# A nanobody against chloramphenicol acetyltransferase

The nanobody covered a patch of short strands and loops on bacterial chloramphenicol acetyltransferase, where leucine, alanine and proline side chains lay among serines and charged residues.

Target sequence: MGFSSVGRNVMIHETANIVGAHRISLGDNVRIDEFVTIKASSLIAIGSYIHIAGSSYLAATESLKLSDFVGLSHGVKIFCGSDDYSGQTLTNPTVPSAYRSVKQAPVLIGRHVIIGAGSVILPGVEIAEGCAIGALSLVVQSLEPWGIYGGVPVRRLKDRKRDLLVLEGRLRAELA

Starting nanobody: EVQLVESGGGLVQAGGSLRLSCVASGITFGDFGIAWYRQPPGNERDWVATIGYRGPRYADSVKGRFTVSRDNAKNTLYLQMNSLEPEDTATYYCWDMWNEIWGQGTLVTVSS

All structures and changes in binding described here came from computation, not measurement. Numbering is sequential along each chain and follows no antibody scheme. Each design was made from and compared with the template, meaning the best design so far, and replacements were carried forward only where stated.

## CDR2 and its neighbours

G52E/R54K/W98D was a large predicted regression from the template, the starting nanobody. The binder shifted to a different pose, with E52 hydrogen bonding to the target's S42 and S63 but sitting near the like charge of target E62. K54 lay against target S41 and S42, away from the loops R54 had bound. In CDR3, D98 kept a backbone hydrogen bond to target K65 but lost the tryptophan's packing on target S63, L64, K65 and L108. No single replacement could be blamed.

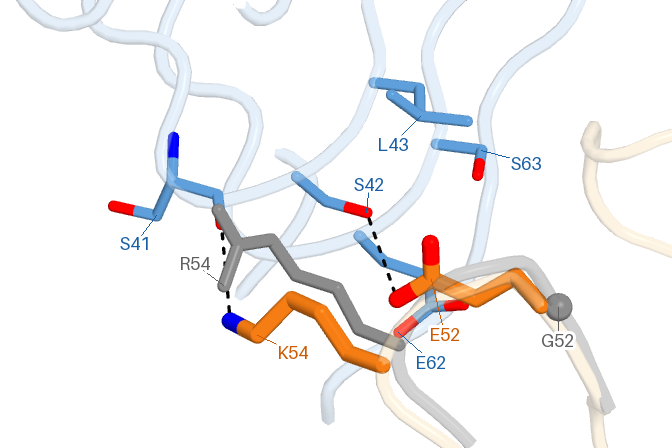
R54K and G52E near target S41, S42, E62 and S63, with the old binder laid onto the new pose, old side chains gray, new ones orange and target residues blue. Throughout, dashed lines are the polar contacts of just the one model drawn; the discussion ignores those that don't recur across predictions.

For predicted binding, F32S/G52Y/Y53I was very harmful. The binder's F32 and Y53 had both rested against target P106, and the variant could not be placed reliably. Removing those rings, adding bulk at position 52, or both may have been responsible.

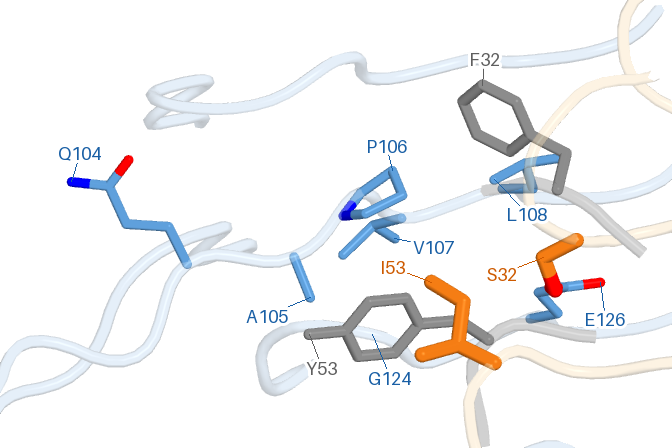
Y53I and F32S with target A105, P106, L108 and G124.

G52D alone was predicted to impair binding severely. The glycine had only grazed target E126, and with aspartate no dependable pose emerged. An acid beside that glutamate could be repelled, or there may have been little room for a side chain.

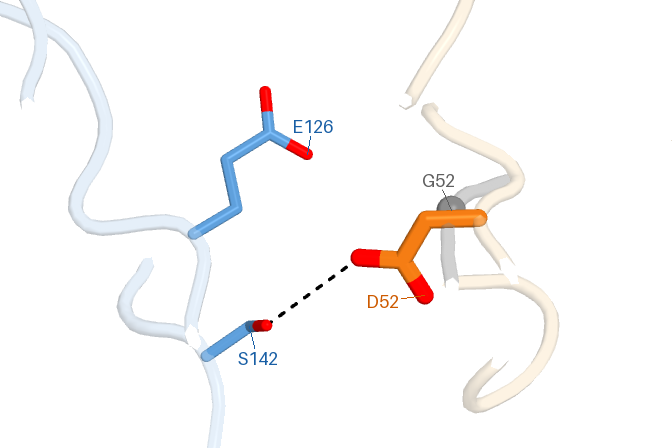
G52D with target E126 and S142.

Y53L made predicted binding weaker. The tyrosine had lain against target A105, P106 and G124, with a backbone hydrogen bond to target E126. Leucine kept only the P106 and G124 contacts, suggesting that it covered this surface less well than a broad ring. A new salt bridge from binder D46 to target R162 evidently did not offset these and other losses.

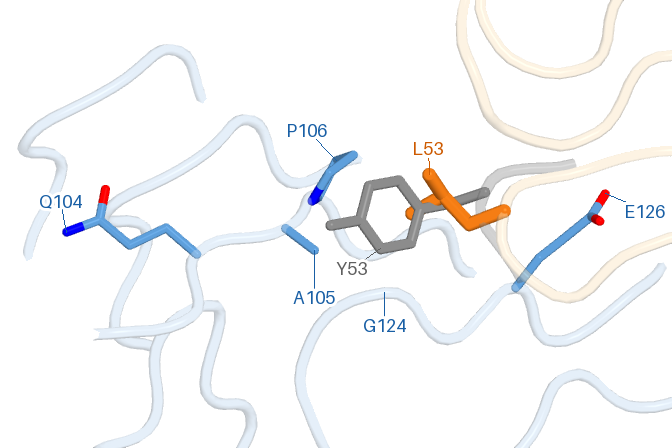
Y53L with target A105, P106, G124 and E126.

Judged against the template, the D31E/G33E/Y53H variant's modelled hold was far looser. Binder G33 had hydrogen bonded through its backbone to target E126, so a glutamate there plausibly brought crowding and repulsion. With the tyrosine also replaced and no trustworthy pose, the cause remained open.

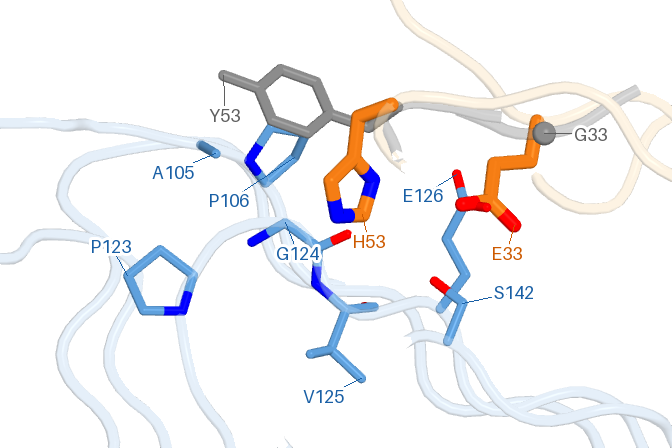
Y53H and G33E near target P106, G124 and E126, with the variant laid onto the earlier pose.

Y53V/R54T/W98H was computed to be a steep step down from the template. Three large contacting side chains across CDR2 and CDR3 shrank at once, and no convincing complex remained. Lost packing was a likely explanation, though it could not be apportioned.

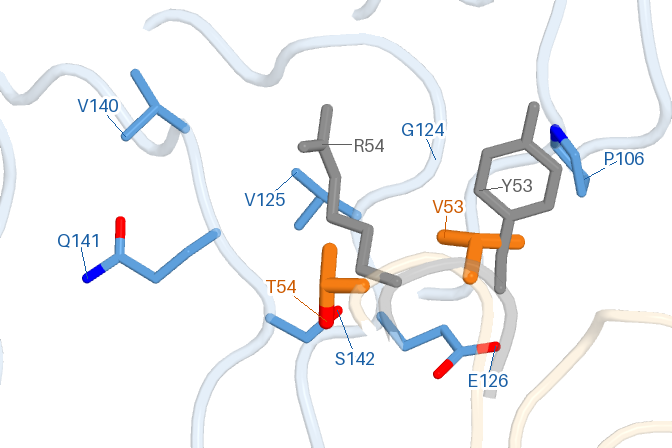
R54T and Y53V near target P106, G124 and V140, with the variant laid onto the earlier pose.

G52R was highly detrimental to predicted binding. Arginine might have paired with nearby target E126, yet the binder found no reliable placement. Since both charges fared badly as single replacements, position 52 more likely depended on glycine's small size or backbone freedom.

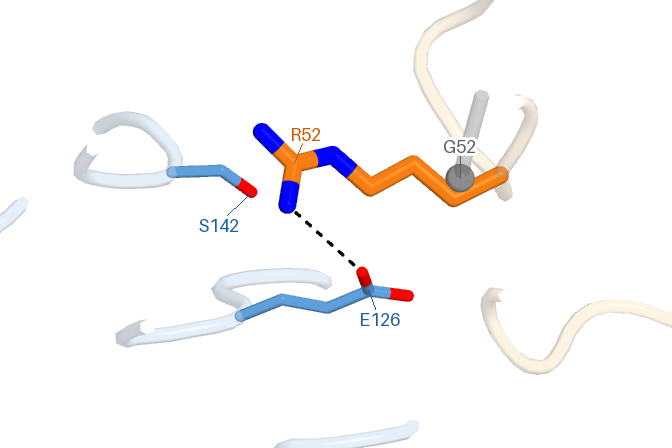
G52R with target E126 and S142.

R54L was predicted to improve binding. The arginine had hydrogen bonded to the backbone of target P123, G124 and V140, but close to the positive charge of target K103. Leucine instead nestled against target G124, V125 and Q141. Relief from repulsion, together with nonpolar packing, may have outweighed the lost hydrogen bonds. This design became the template.

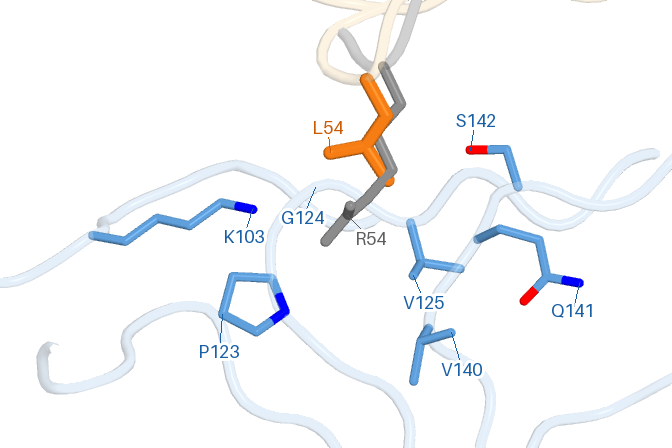
R54L with target K103, G124, V125 and Q141.

## CDR1 and the surface around target P106 and L108

D31P/F32Y/I34L made predicted binding stronger, and all three replacements were carried forward. Y32 kept the phenylalanine's packing on target P106 and L108 but not S63, while P31 and L34 made no steady contact. The framework's E44 and D46 gained salt bridges to target R162, as binder G33 lost its bond to target E126 and CDR2 eased off target G124. A reshaped CDR1 may have adjusted how the whole nanobody sat, but no replacement could be credited individually.

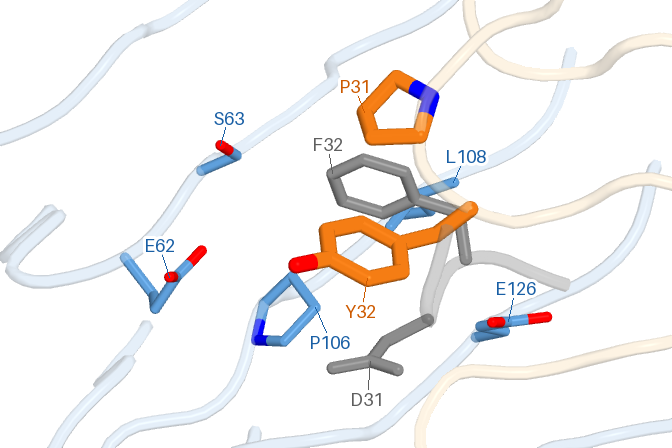
F32Y and D31P with target S63, P106 and L108.

Compared with this new template, F29L/L54R/M97F had a much looser predicted grip. L29 made no steady contact, and R54 regained a backbone bond to target P123. F97 added target I109 to the methionine's contacts with L108 and G110, but binder W98 lost target L43 and A45, and binder W95 lost target R111. The larger ring may have displaced its neighbours, although restoring the previously disfavoured arginine could also have contributed.

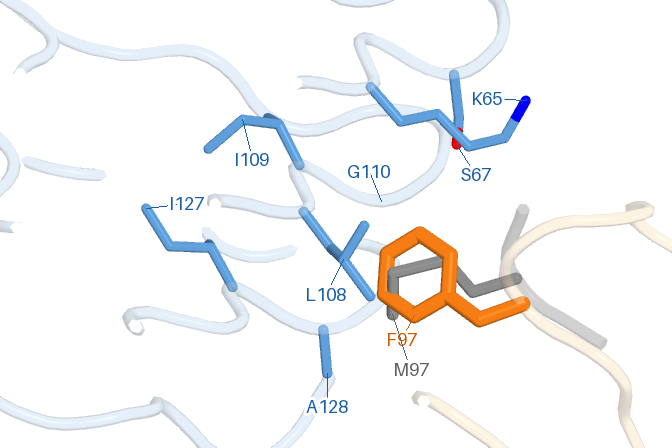
M97F with target L108, I109 and G110.

G30R was a predicted improvement on the template and was kept. Where glycine had made no lasting contact, arginine hydrogen bonded to target S63, and binder M97 picked up packing on target I109. A long polar side chain apparently suited this spot because it could reach the serine.

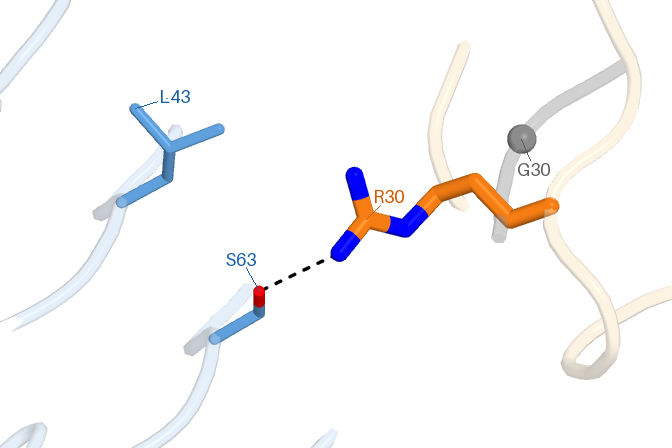
G30R with target L43 and S63.

Y53L, now on the template carrying R30, was very harmful to modelled binding. Both side chains packed against target A105 and P106, but only tyrosine hydrogen bonded to the backbone of target Q104. Leucine has no hydroxyl to offer, which may explain why it cost more here than in the starting design, where that bond was absent.

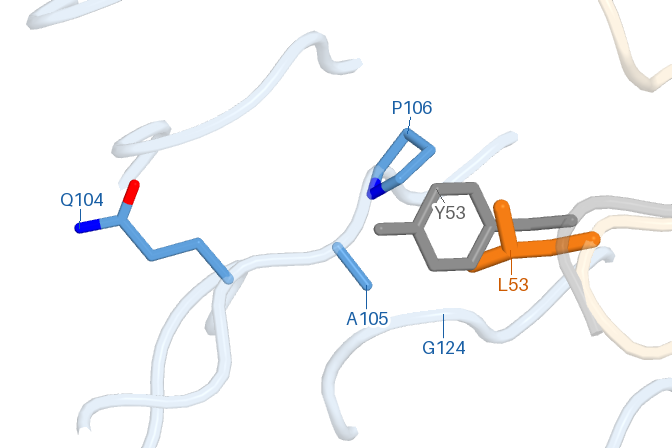
Y53L with target Q104, A105 and P106.

## CDR3 and the charged contacts

G33N/R57K/E100N was predicted to impair binding greatly. In the template, binder R57 formed a salt bridge with target E126, while binder E100 bridged to target K65 and R111 despite lying near target D68. Lysine preserved the first charge, but N100 removed the second and N33 added bulk. Without a credible pose, these effects could not be separated.

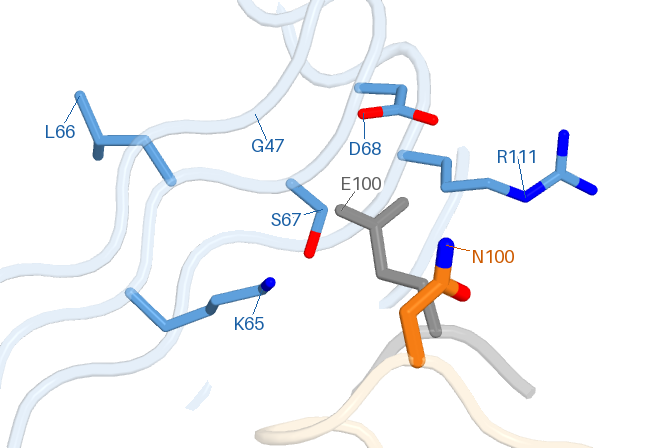
E100N with target K65, S67, D68 and R111.

G52K/R57P/E100D made computed binding far weaker and left the pose uncertain. It filled the sensitive glycine position, removed the charged partner of target E126, and shortened the acid that had reached target K65 and R111. Any of these could have mattered.

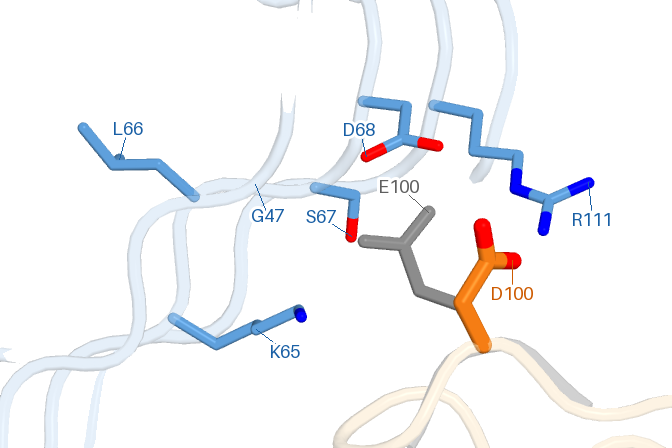
E100D near target K65, D68 and R111, with the variant laid onto the earlier pose.

Against the template, the T50Y/L54G/E100T variant's expected hold was much looser. Y50 packed against target E126, which threonine had scarcely reached, and position 54 had little contact left to lose. T100 offered a hydrogen bond to target K65 in place of the glutamate's salt bridges, and binder Y53 lost its bond to target Q104. Those polar losses were plausible causes, though none was isolated.

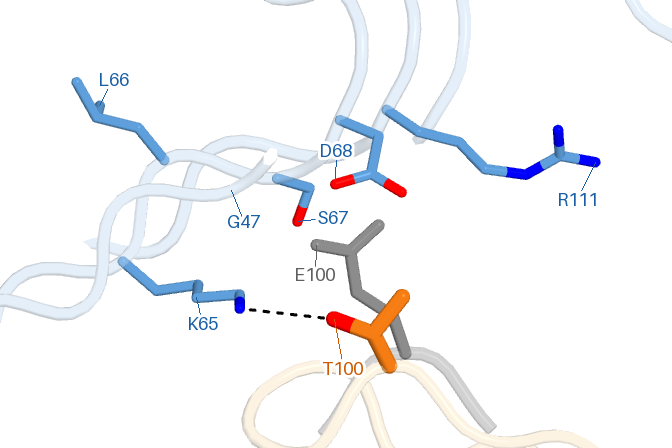
E100T with target K65, S67, D68 and R111.

R30S/W98S/E100D was a major predicted setback relative to the template, with no well-defined complex. It removed the arginine that reached target S63, stripped away the tryptophan ring lying across target L43, A45 and S63 to K65, and again shortened the acid. Aspartate's own effect at position 100 remained unknown.

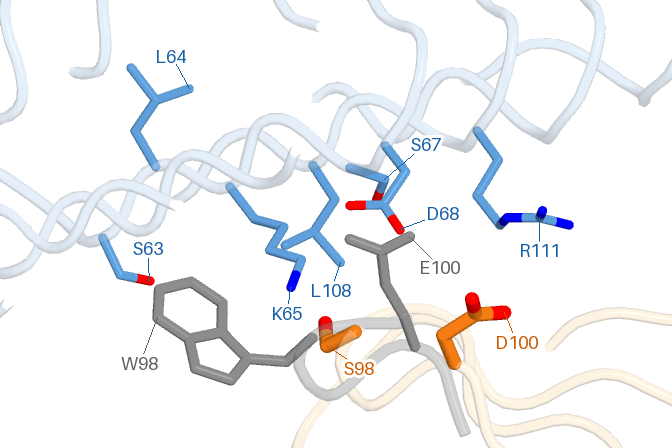
E100D and W98S with target S63, L64, K65 and R111.

For predicted binding, E100P alone was severely damaging. Proline kept none of the glutamate's contacts, which had included the salt bridges and a backbone hydrogen bond to target R111. Binder M97 also lost target I109, and binder W98 lost target L64, so a distorted CDR3 may have compounded the missing charge.

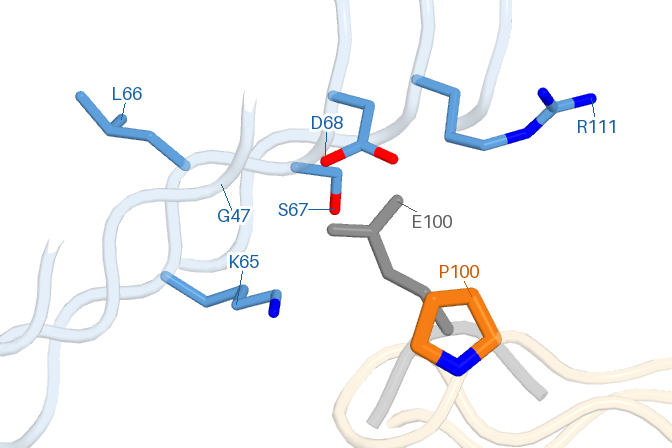
E100P with target K65, S67, D68 and R111.

W98L was predicted to impair binding sharply. Leucine merely brushed target K65 and L108, giving up the tryptophan's broad packing and backbone hydrogen bond. Although CDR2 gained some contacts, binder R30 lost its bond to target S63 and binder R57 its salt bridge to target E126. Hydrophobicity alone seemed insufficient without the large, flat indole.

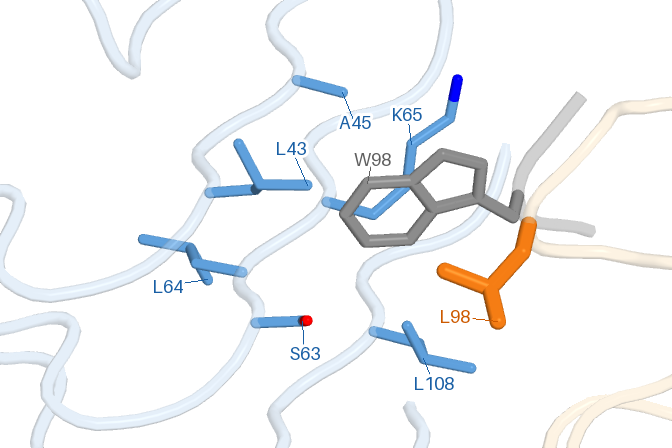
W98L with target L43, A45, S63, L64, K65 and L108.

## The whole interface

The best design overall was G30R/D31P/F32Y/I34L/R54L, predicted to bind far better than the starting nanobody and modelled in a confident pose.

Final nanobody: EVQLVESGGGLVQAGGSLRLSCVASGITFRPYGLAWYRQPPGNERDWVATIGYLGPRYADSVKGRFTVSRDNAKNTLYLQMNSLEPEDTATYYCWDMWNEIWGQGTLVTVSS

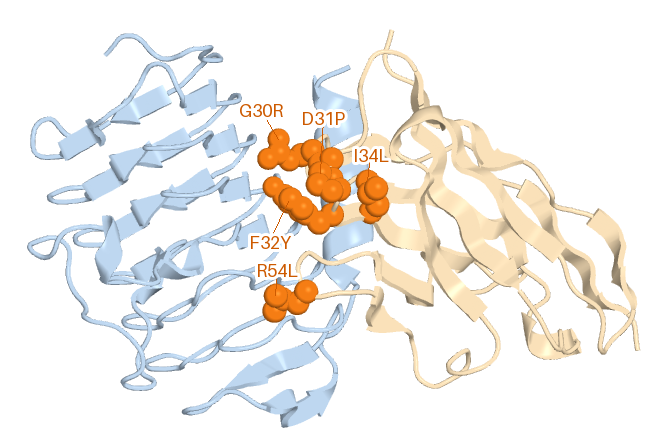
The final complex, with the target pale blue, the binder pale orange and side chains that differ from the start as orange spheres.

The predictions favoured a binder with tryptophan at 98 spread over the target's L43, A45 and S63 to K65, tyrosine at 53 covering target A105 and P106 while bonding to Q104, and glutamate at 100 pairing with target K65 and R111. Single replacements supported all three. Binder Y32 and M97 on target L108, binder R57 opposite target E126, and the framework acids beside target R162 completed the interface, though their individual contributions were not isolated.

The predictions also preferred arginine at binder position 30, within reach of target S63, leucine over arginine at 54, and the P31/Y32/L34 combination in CDR1. They argued against replacing the binder's G52 with a charged or bulky residue, trading the rings at 53 or 98 for leucine, and putting proline at 100.